We started from a helical minibinder of 93 residues, resting mainly through its first, third and fourth helices against a Chromatiaceae protein, the sensor of blue light using FAD.

Target sequence: MFITRLIYCSELSGVDKDAITNILQVSRQKNAKAGITGMLLFNGVYFLQCLEGSRDAVNETYHRIVHDNRHSRPVLLTCEELSQRDFTDWDMAYVPWTAEIRSIVRCFSVDDEFDPYKLGAQSAIGLFRALRDRLPDNEFWSKPLQTA

Starting binder: MSLEEKIAELGFIILDDPEELSSEELVAEAKRLLKKLMEKLKNIEDDEEAREMRQDLKESREILKAENVSNFEIFETLQAMMLVAYQFKKRNQ

This is the structural model for those sequences.
Amino acid sequence: MFITRLIYCSELSGVDKDAITNILQVSRQKNAKAGITGMLLFNGVYFLQCLEGSRDAVNETYHRIVHDNRHSRPVLLTCEELSQRDFTDWDMAYVPWTAEIRSIVRCFSVDDEFDPYKLGAQSAIGLFRALRDRLPDNEFWSKPLQTA
Amino acid sequence: MSLEEKIAELGFIILDDPEELSSEELVAEAKRLLKKLMEKLKNIEDDEEAREMRQDLKESREILKAENVSNFEIFETLQAMMLVAYQFKKRNQ
């Protein structure tokens, strides 16, 4: 038995902020049902996401992202098999673009501006692990998502 | 219920039950929680982490003051506030 970990990046297509909320709403419901954990970072331009779960669930989720017209230019940064999850404490944590988070992201950037398309696989994994250390675990969520 | 839990719960309303509160109600409650969080940060030692936390709350306040704040901006602000509240809690352990 193993866990599939997939990291991808993409750009937001369009300017409608309510579309971002809808992406998060639908993603939260589907990931919880599929047993997907990980992190999503969005900085107003780029999505960077780590997905961990079964091979089938992760692949199905990535295919939906590739076909979603609100994601432009999706690029797979890495996909690998793990013996255990790195992100077990959240369903899918949203990483807010705070000063602290920008400071962490800068440690993994070669330029003044963050460009996830320039991340190597090991740098992307390192970045998500650094972000994990800053995020609250599941016990901070007072209302877990209820699955039907 | 702790302050970080209240902040998280308000954010989940936006994701899970978007019709429960209007944007005006969300902003009002977010401002109330922000004020409480800013009060907690008044007495911490001034180091780089504390300065980042205070800067994040200052940015949150400006977003919530803006005209026509979107539900996404409220959600992202609440997530930022939740991280600051979590950092404060860990700092005091």

Every structure and change in binding here came from a computer's prediction, and none was observed experimentally.

Helix 4 laid Phe72 and Phe75 against the target's Leu24 and Tyr94. On the flanking helices, Asp16 and Glu59 formed salt bridges with the target's Arg28 and Arg102, respectively. A script made each mutant from the best design so far, which I'll call the template. All replacements were in the binder.

## Mutant 1

We began with Glu4→Met and Glu76→Val. Glu4 had no steady partner, while Glu76 hydrogen-bonded to the target's Tyr94. The predicted effect was strongly negative, and the binder could no longer be placed reliably. Losing that bond may have mattered, but neither replacement was tested alone.

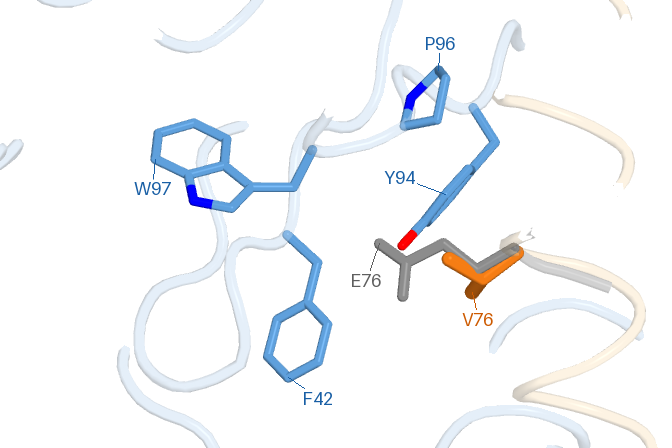
Glu76→Val overlaid on the earlier pose near the target's Tyr94 and Pro96, with the old side chain gray, the new one orange and target residues blue. Dashes in these pictures mark polar contacts in a single prediction; the text counts only contacts that most of the models share.

## Mutant 2

Next came Lys40→Glu, Glu52→Asn, Phe72→Trp and Gln79→Ser. Lys40 had no lasting contact, and Glu52 grazed the target's Glu100. Phe72 sat among the target's Lys17, Ile20, Leu24, Phe42 and Tyr94, and Gln79 against its Tyr94 and Pro96.

This set was predicted to improve binding and became the template. Trp72 covered much the same patch, reaching the target's Thr21 and making a backbone hydrogen bond to its Asp18, while Ser79 kept the old partners. A larger ring may have suited this mostly nonpolar surface, though the credit belonged to the group.

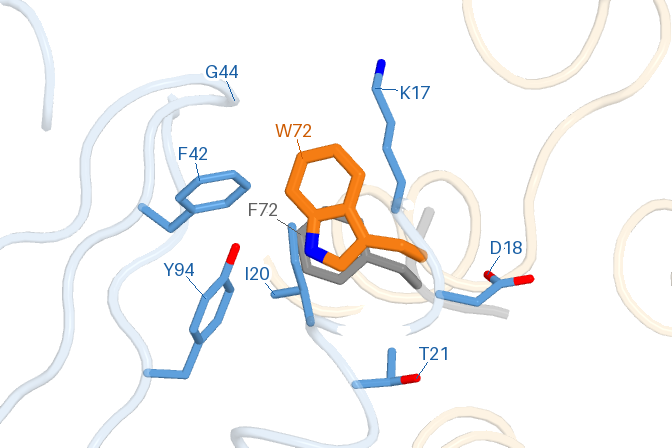
Phe72→Trp among the target's Lys17, Asp18, Ile20, Thr21 and Phe42.

## Mutant 3

Phe12→Tyr added a hydroxyl to a ring lying against the target's Phe140 and Trp141. Predicted binding hardly moved, so the template stayed. Tyr12 met the target's Arg28 and hydrogen-bonded to the backbone of its Trp141, perhaps only repaying the cost of taking the hydroxyl out of water.

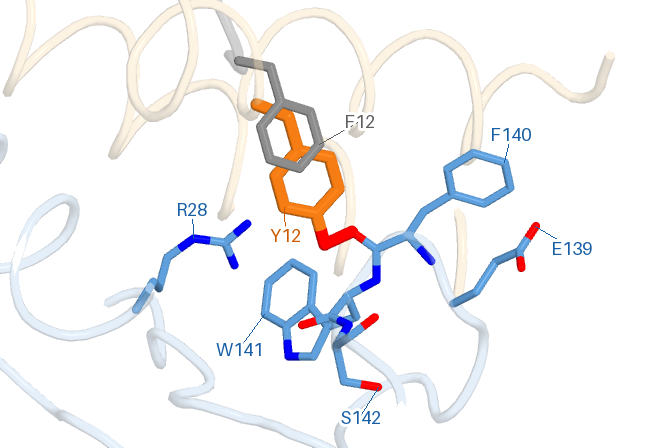
Phe12→Tyr beside the target's Arg28, Phe140 and Trp141.

## Mutant 4

Leu78→Val and Leu83→Tyr both fell in helix 4, where Leu78 had brushed the target's Trp141 and Leu83 had leaned on its Ile101. The predicted effect was positive, and both were carried forward.

Tyr83 spread across the target's Pro96, Thr98, Ile101 and Pro136 and hydrogen-bonded to its Glu100, while Val78 met its Phe140. Tyrosine plausibly filled space that leucine had left open, although valine may have contributed too. Notice that Glu76 lost its bond to the target's Tyr94, so that bond seemed dispensable here.

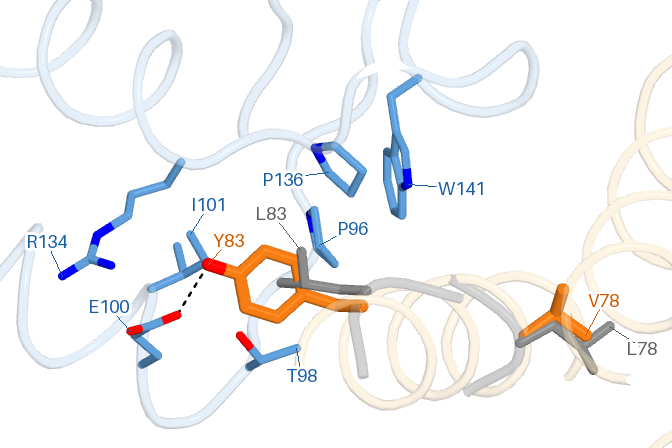
Leu83→Tyr and Leu78→Val with the target's Pro96, Glu100, Ile101 and Trp141.

## Mutant 5

Glu40→Lys, Trp72→Phe, Val78→Leu and Tyr83→Leu restored four starting residues. Glu40 had no partner, Trp72 covered the patch around the target's Ile20, Val78 touched its Phe140, and Tyr83 bonded to its Glu100.

The reversal was predicted to impair binding and was dropped. Phe72 kept similar contacts, including the backbone bond, but Leu78 made no steady contact and Leu83 reached only the target's Thr98 and Ile101. That pointed toward positions 78 and 83, without separating them.

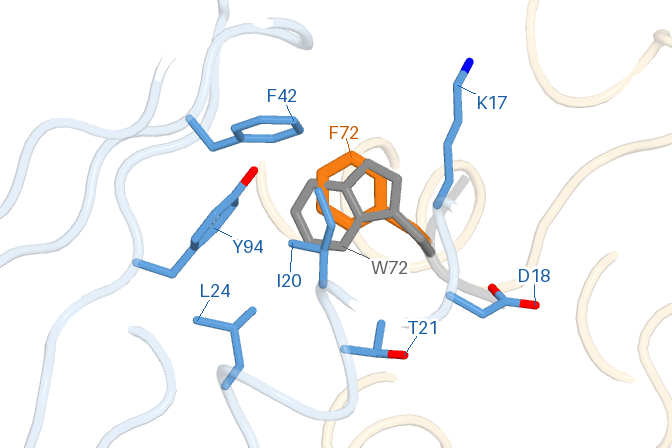
Trp72→Phe among the target's Lys17, Ile20, Phe42 and Tyr94.

## Mutant 6

Tyr86→Gln removed a ring resting on the target's Pro136. The predicted effect was neutral, and we kept the template. Glutamine touched the same proline, suggesting that this contact did not require an aromatic ring.

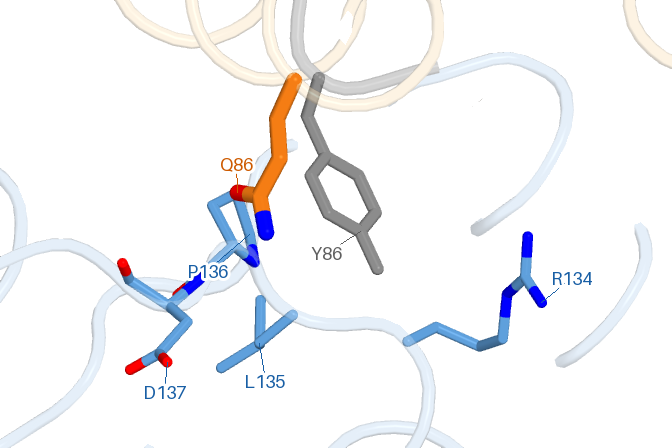
Tyr86→Gln near the target's Leu135 and Pro136.

## Mutant 7

Now take Phe12→Trp with Asp56→Glu. Phe12 lay against the target's Glu139 and Phe140, while Asp56 touched its Thr98 and hydrogen-bonded to the backbone of its Ala99. The pair was predicted to impair binding severely and was discarded. Both new residues kept those partners, and only Asn52's contact with the target's Ala99 disappeared, so the contacts did not explain so large a loss.

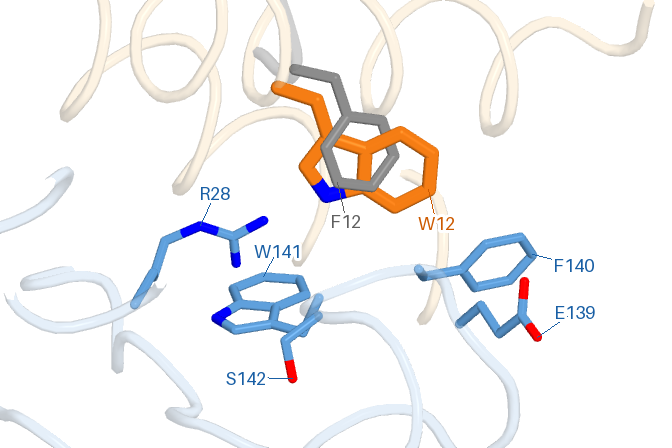
Phe12→Trp beside the target's Glu139, Phe140 and Trp141.

## Mutant 8

Gln87→His changed a residue that hydrogen-bonded to the target's Glu100. On its own, it was predicted to improve binding, and it joined the template.

His87 lay against the target's Arg134, hydrogen-bonding to both its backbone and its side chain. The binder's Glu49 gained a salt bridge to that arginine, and Tyr83 touched it too. Histidine can both donate and accept hydrogen bonds, which probably helped organize this cluster.

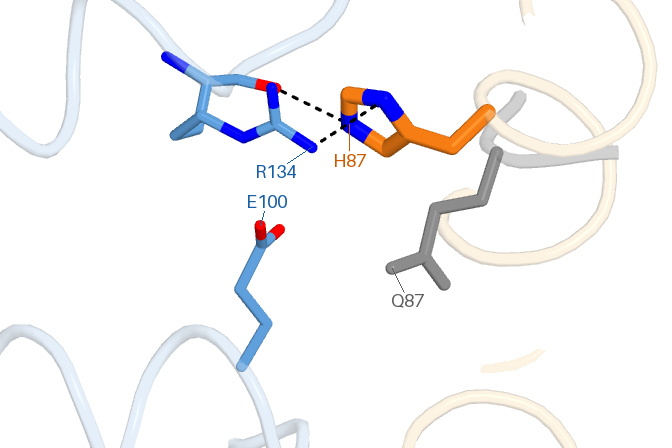
Gln87→His with the target's Glu100 and Arg134.

## Mutant 9

This mutant combined Ile14→Ala, Leu15→Lys, Asp17→Arg and Glu49→Ala. Ile14 skimmed the target's Thr21, Leu15 rested on its Leu24 and Arg28, and Glu49 paired with its Arg134. The binder's Asp17 had no regular partner.

The predicted effect was negative, leaving the template in place. Lys15 brought positive charge close to the target's Arg28, Ala49 gave up the salt bridge, and Trp72 lost its backbone bond. Any of these could have contributed.

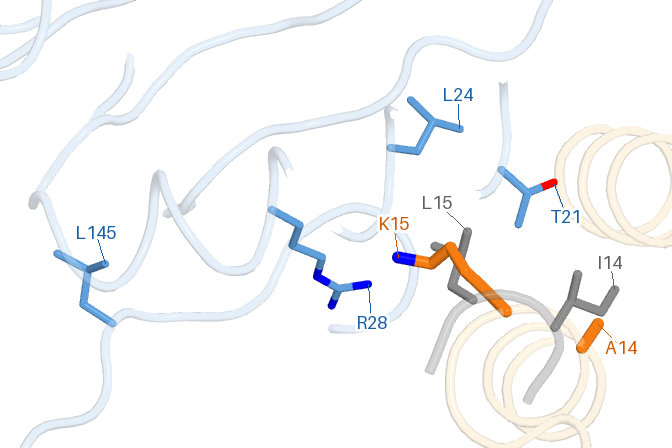
Leu15→Lys and Ile14→Ala near the target's Thr21, Leu24 and Arg28.

## Mutant 10

Then came Glu9→Arg, Asp16→Glu, Asp56→Lys and Glu76→Arg. Glu9 had no steady contact. Asp16 lightly touched the target's Gln25, Glu76 grazed its Tyr94 and Trp97, and Asp56 bonded to its Ala99 backbone.

Together they were predicted to impair binding greatly, and none was kept. No dependable pose emerged, so we had no contacts to inspect. Three charges had been reversed, and lysine cannot accept a hydrogen bond as aspartate does, which offered possible reasons.

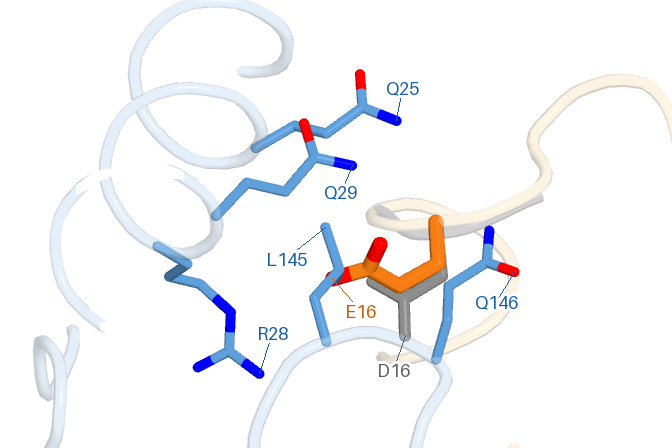
Asp16→Glu overlaid on the earlier pose, near the target's Gln25, Arg28 and Gln29.

## Mutant 11

Here we had Asn52→Phe, Ile63→Thr, Asn71→Glu and His87→Leu. Ile63 lacked a partner. Asn52 touched the target's Ala99, Asn71 made a backbone hydrogen bond to its Asp18, and His87 held its Arg134.

The predicted effect was negative, and the template stood. Phe52 and Glu71 gained contacts, but the cluster around the target's Arg134 came apart. Glu71 also sat near the target's Asp18, and Glu49 near its Glu100, so repulsion may have added to the cost.

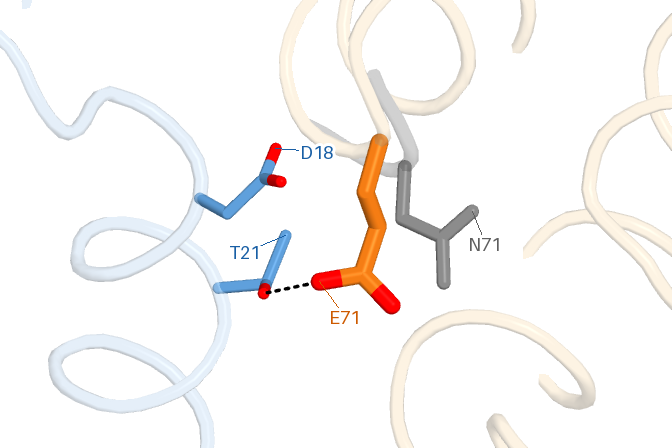
Asn71→Glu beside the target's Asp18 and Thr21.

## Mutant 12

Glu4→Phe, Ala8→Phe, Leu15→Thr and Tyr86→Asn came together. Glu4 just reached the target's Asn138, Ala8 met its Phe140, Leu15 its Leu24 and Arg28, and Tyr86 its Pro136.

The combination was predicted to impair binding and was set aside. Phe8 and Asn86 kept the old partners, while Thr15 hydrogen-bonded to the target's Arg28 but lost leucine's nonpolar contacts. As in mutant 9, losing Leu15 was a plausible but unproven cause.

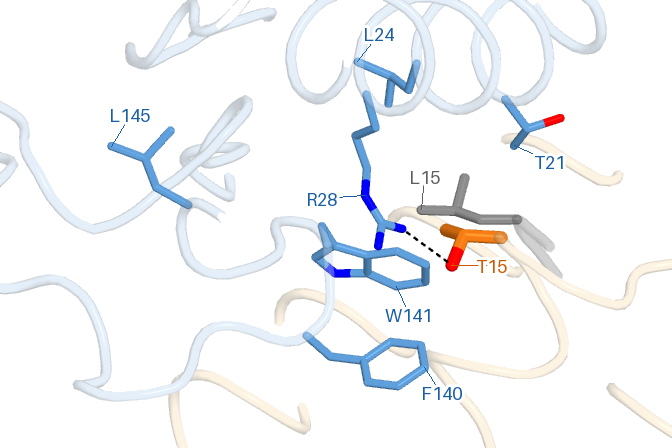
Leu15→Thr near the target's Leu24 and Arg28.

## Mutant 13

Glu4→Ser shortened a side chain that only brushed the target's Asn138. Predicted binding was essentially unchanged, and serine was not adopted. It found no steady partner, consistent with a peripheral position.

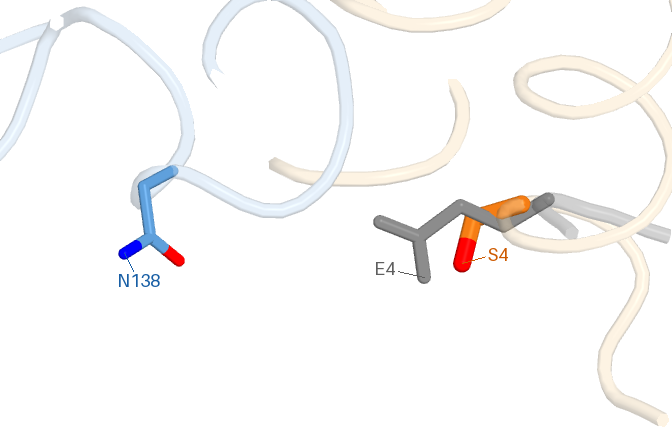
Glu4→Ser near the target's Asn138.

## Mutant 14

The next replacements were Asp16→Thr, Asn71→Tyr, Phe75→Leu and His87→Glu. Asp16 grazed the target's Gln25, Asn71 bonded to its Asp18, Phe75 lay on its Leu24 and Tyr94, and His87 engaged its Arg134.

The predicted effect was sharply negative, so the template remained. The binder adopted a different pose, with Thr16 by the target's Phe42 and Tyr71 by its Pro96. Changing several anchors at once may have undermined the original arrangement.

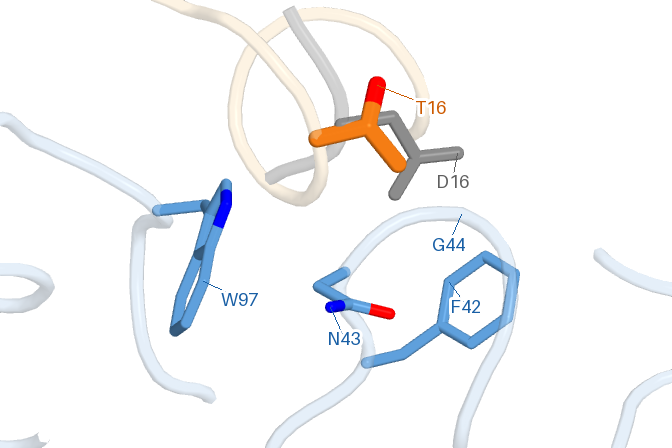
Asp16→Thr near the target's Phe42, Asn43 and Gly44, with the old binder overlaid on the new pose.

## Mutant 15

Asn71→His altered a residue with a backbone hydrogen bond to the target's Asp18. It made no appreciable difference to predicted binding and was not retained. The bond persisted, presumably because it depended little on the side chain.

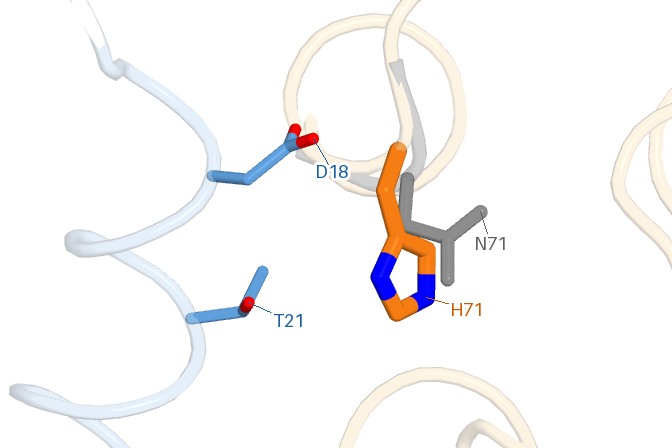
Asn71→His beside the target's Asp18 and Thr21.

## Mutant 16

Ala8→Glu and Ile14→Val changed one residue resting on the target's Phe140 and another skimming its Thr21. The predicted effect was neutral, and the template was unchanged. Glu8 hydrogen-bonded to the backbone of the target's Glu139 and Phe140, but nearby negative charge on that glutamate may have cancelled the gain. Val14 made no lasting contact.

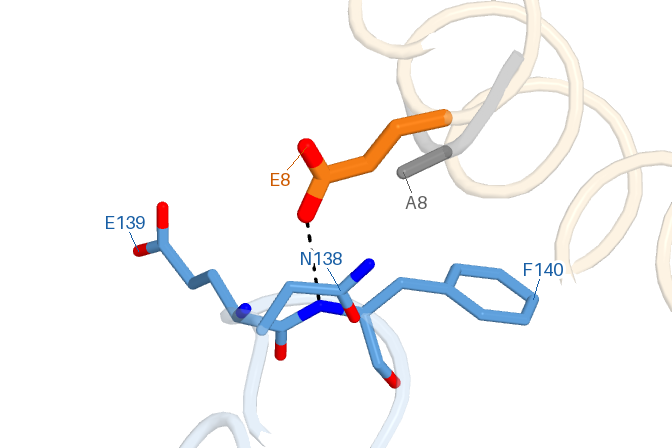
Ala8→Glu with the target's Asn138, Glu139 and Phe140.

## Mutant 17

Asp17→Gly removed a loop side chain that had no steady contact with the target. Predicted binding stayed level, and so we kept the template. Glycine made no contact either, which likely explained the indifference.

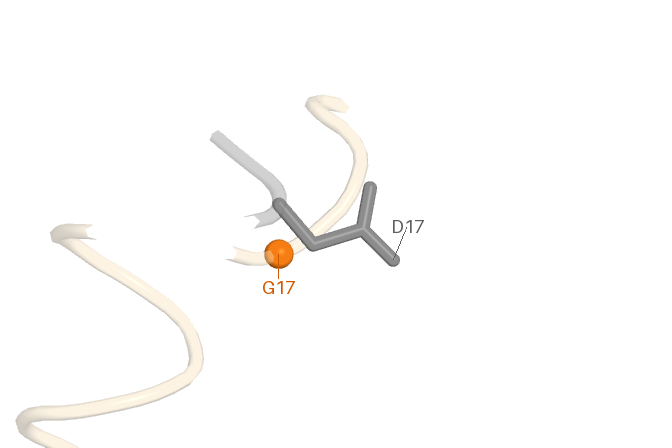
Asp17→Gly, with no target residue close enough to draw.

## What the predictions favored

The best design was mutant 8: MSLEEKIAELGFIILDDPEELSSEELVAEAKRLLKKLMEELKNIEDDEEARNMRQDLKESREILKAENVSNWEIFETVSAMMYVAYHFKKRNQ

It carried Lys40→Glu, Glu52→Asn, Phe72→Trp, Leu78→Val, Gln79→Ser, Leu83→Tyr and Gln87→His. Together these were predicted to improve binding greatly over the start, with a confidently modelled interface.

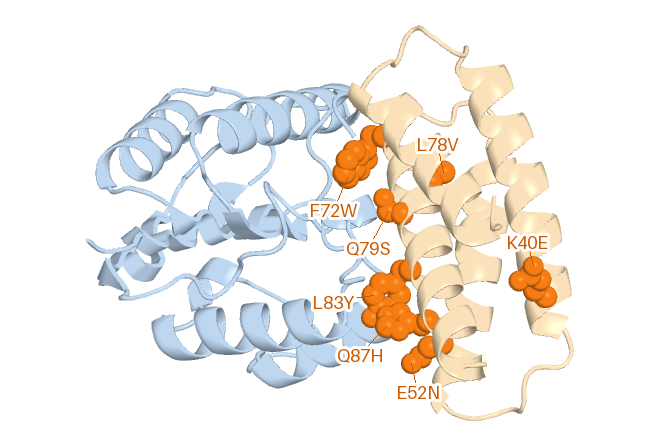
The final complex, with the target pale blue, the binder pale orange and side chains that differ from the start as orange spheres.

So what did this target want? The predictions favored aromatic residues along helix 4: Trp72 and Phe75 over the target's Ile20, Leu24, Phe42 and Tyr94, and Tyr83 beside its Pro96, Glu100 and Ile101. The clearest single gain was His87, which joined Glu49 around the target's Arg134. On the flanks, the favored design kept nonpolar Phe12 and Leu15, Asp56 at the target's Ala99 backbone, and acidic Glu59 opposite its Arg102.

Binder positions 4, 17, 71 and 86 each tolerated a single replacement. The things to avoid, all inferred from combined replacements, were polar residues at 15, like charges facing each other, losing His87, enlarging positions 12 and 56 together, and reversing several acidic residues at once.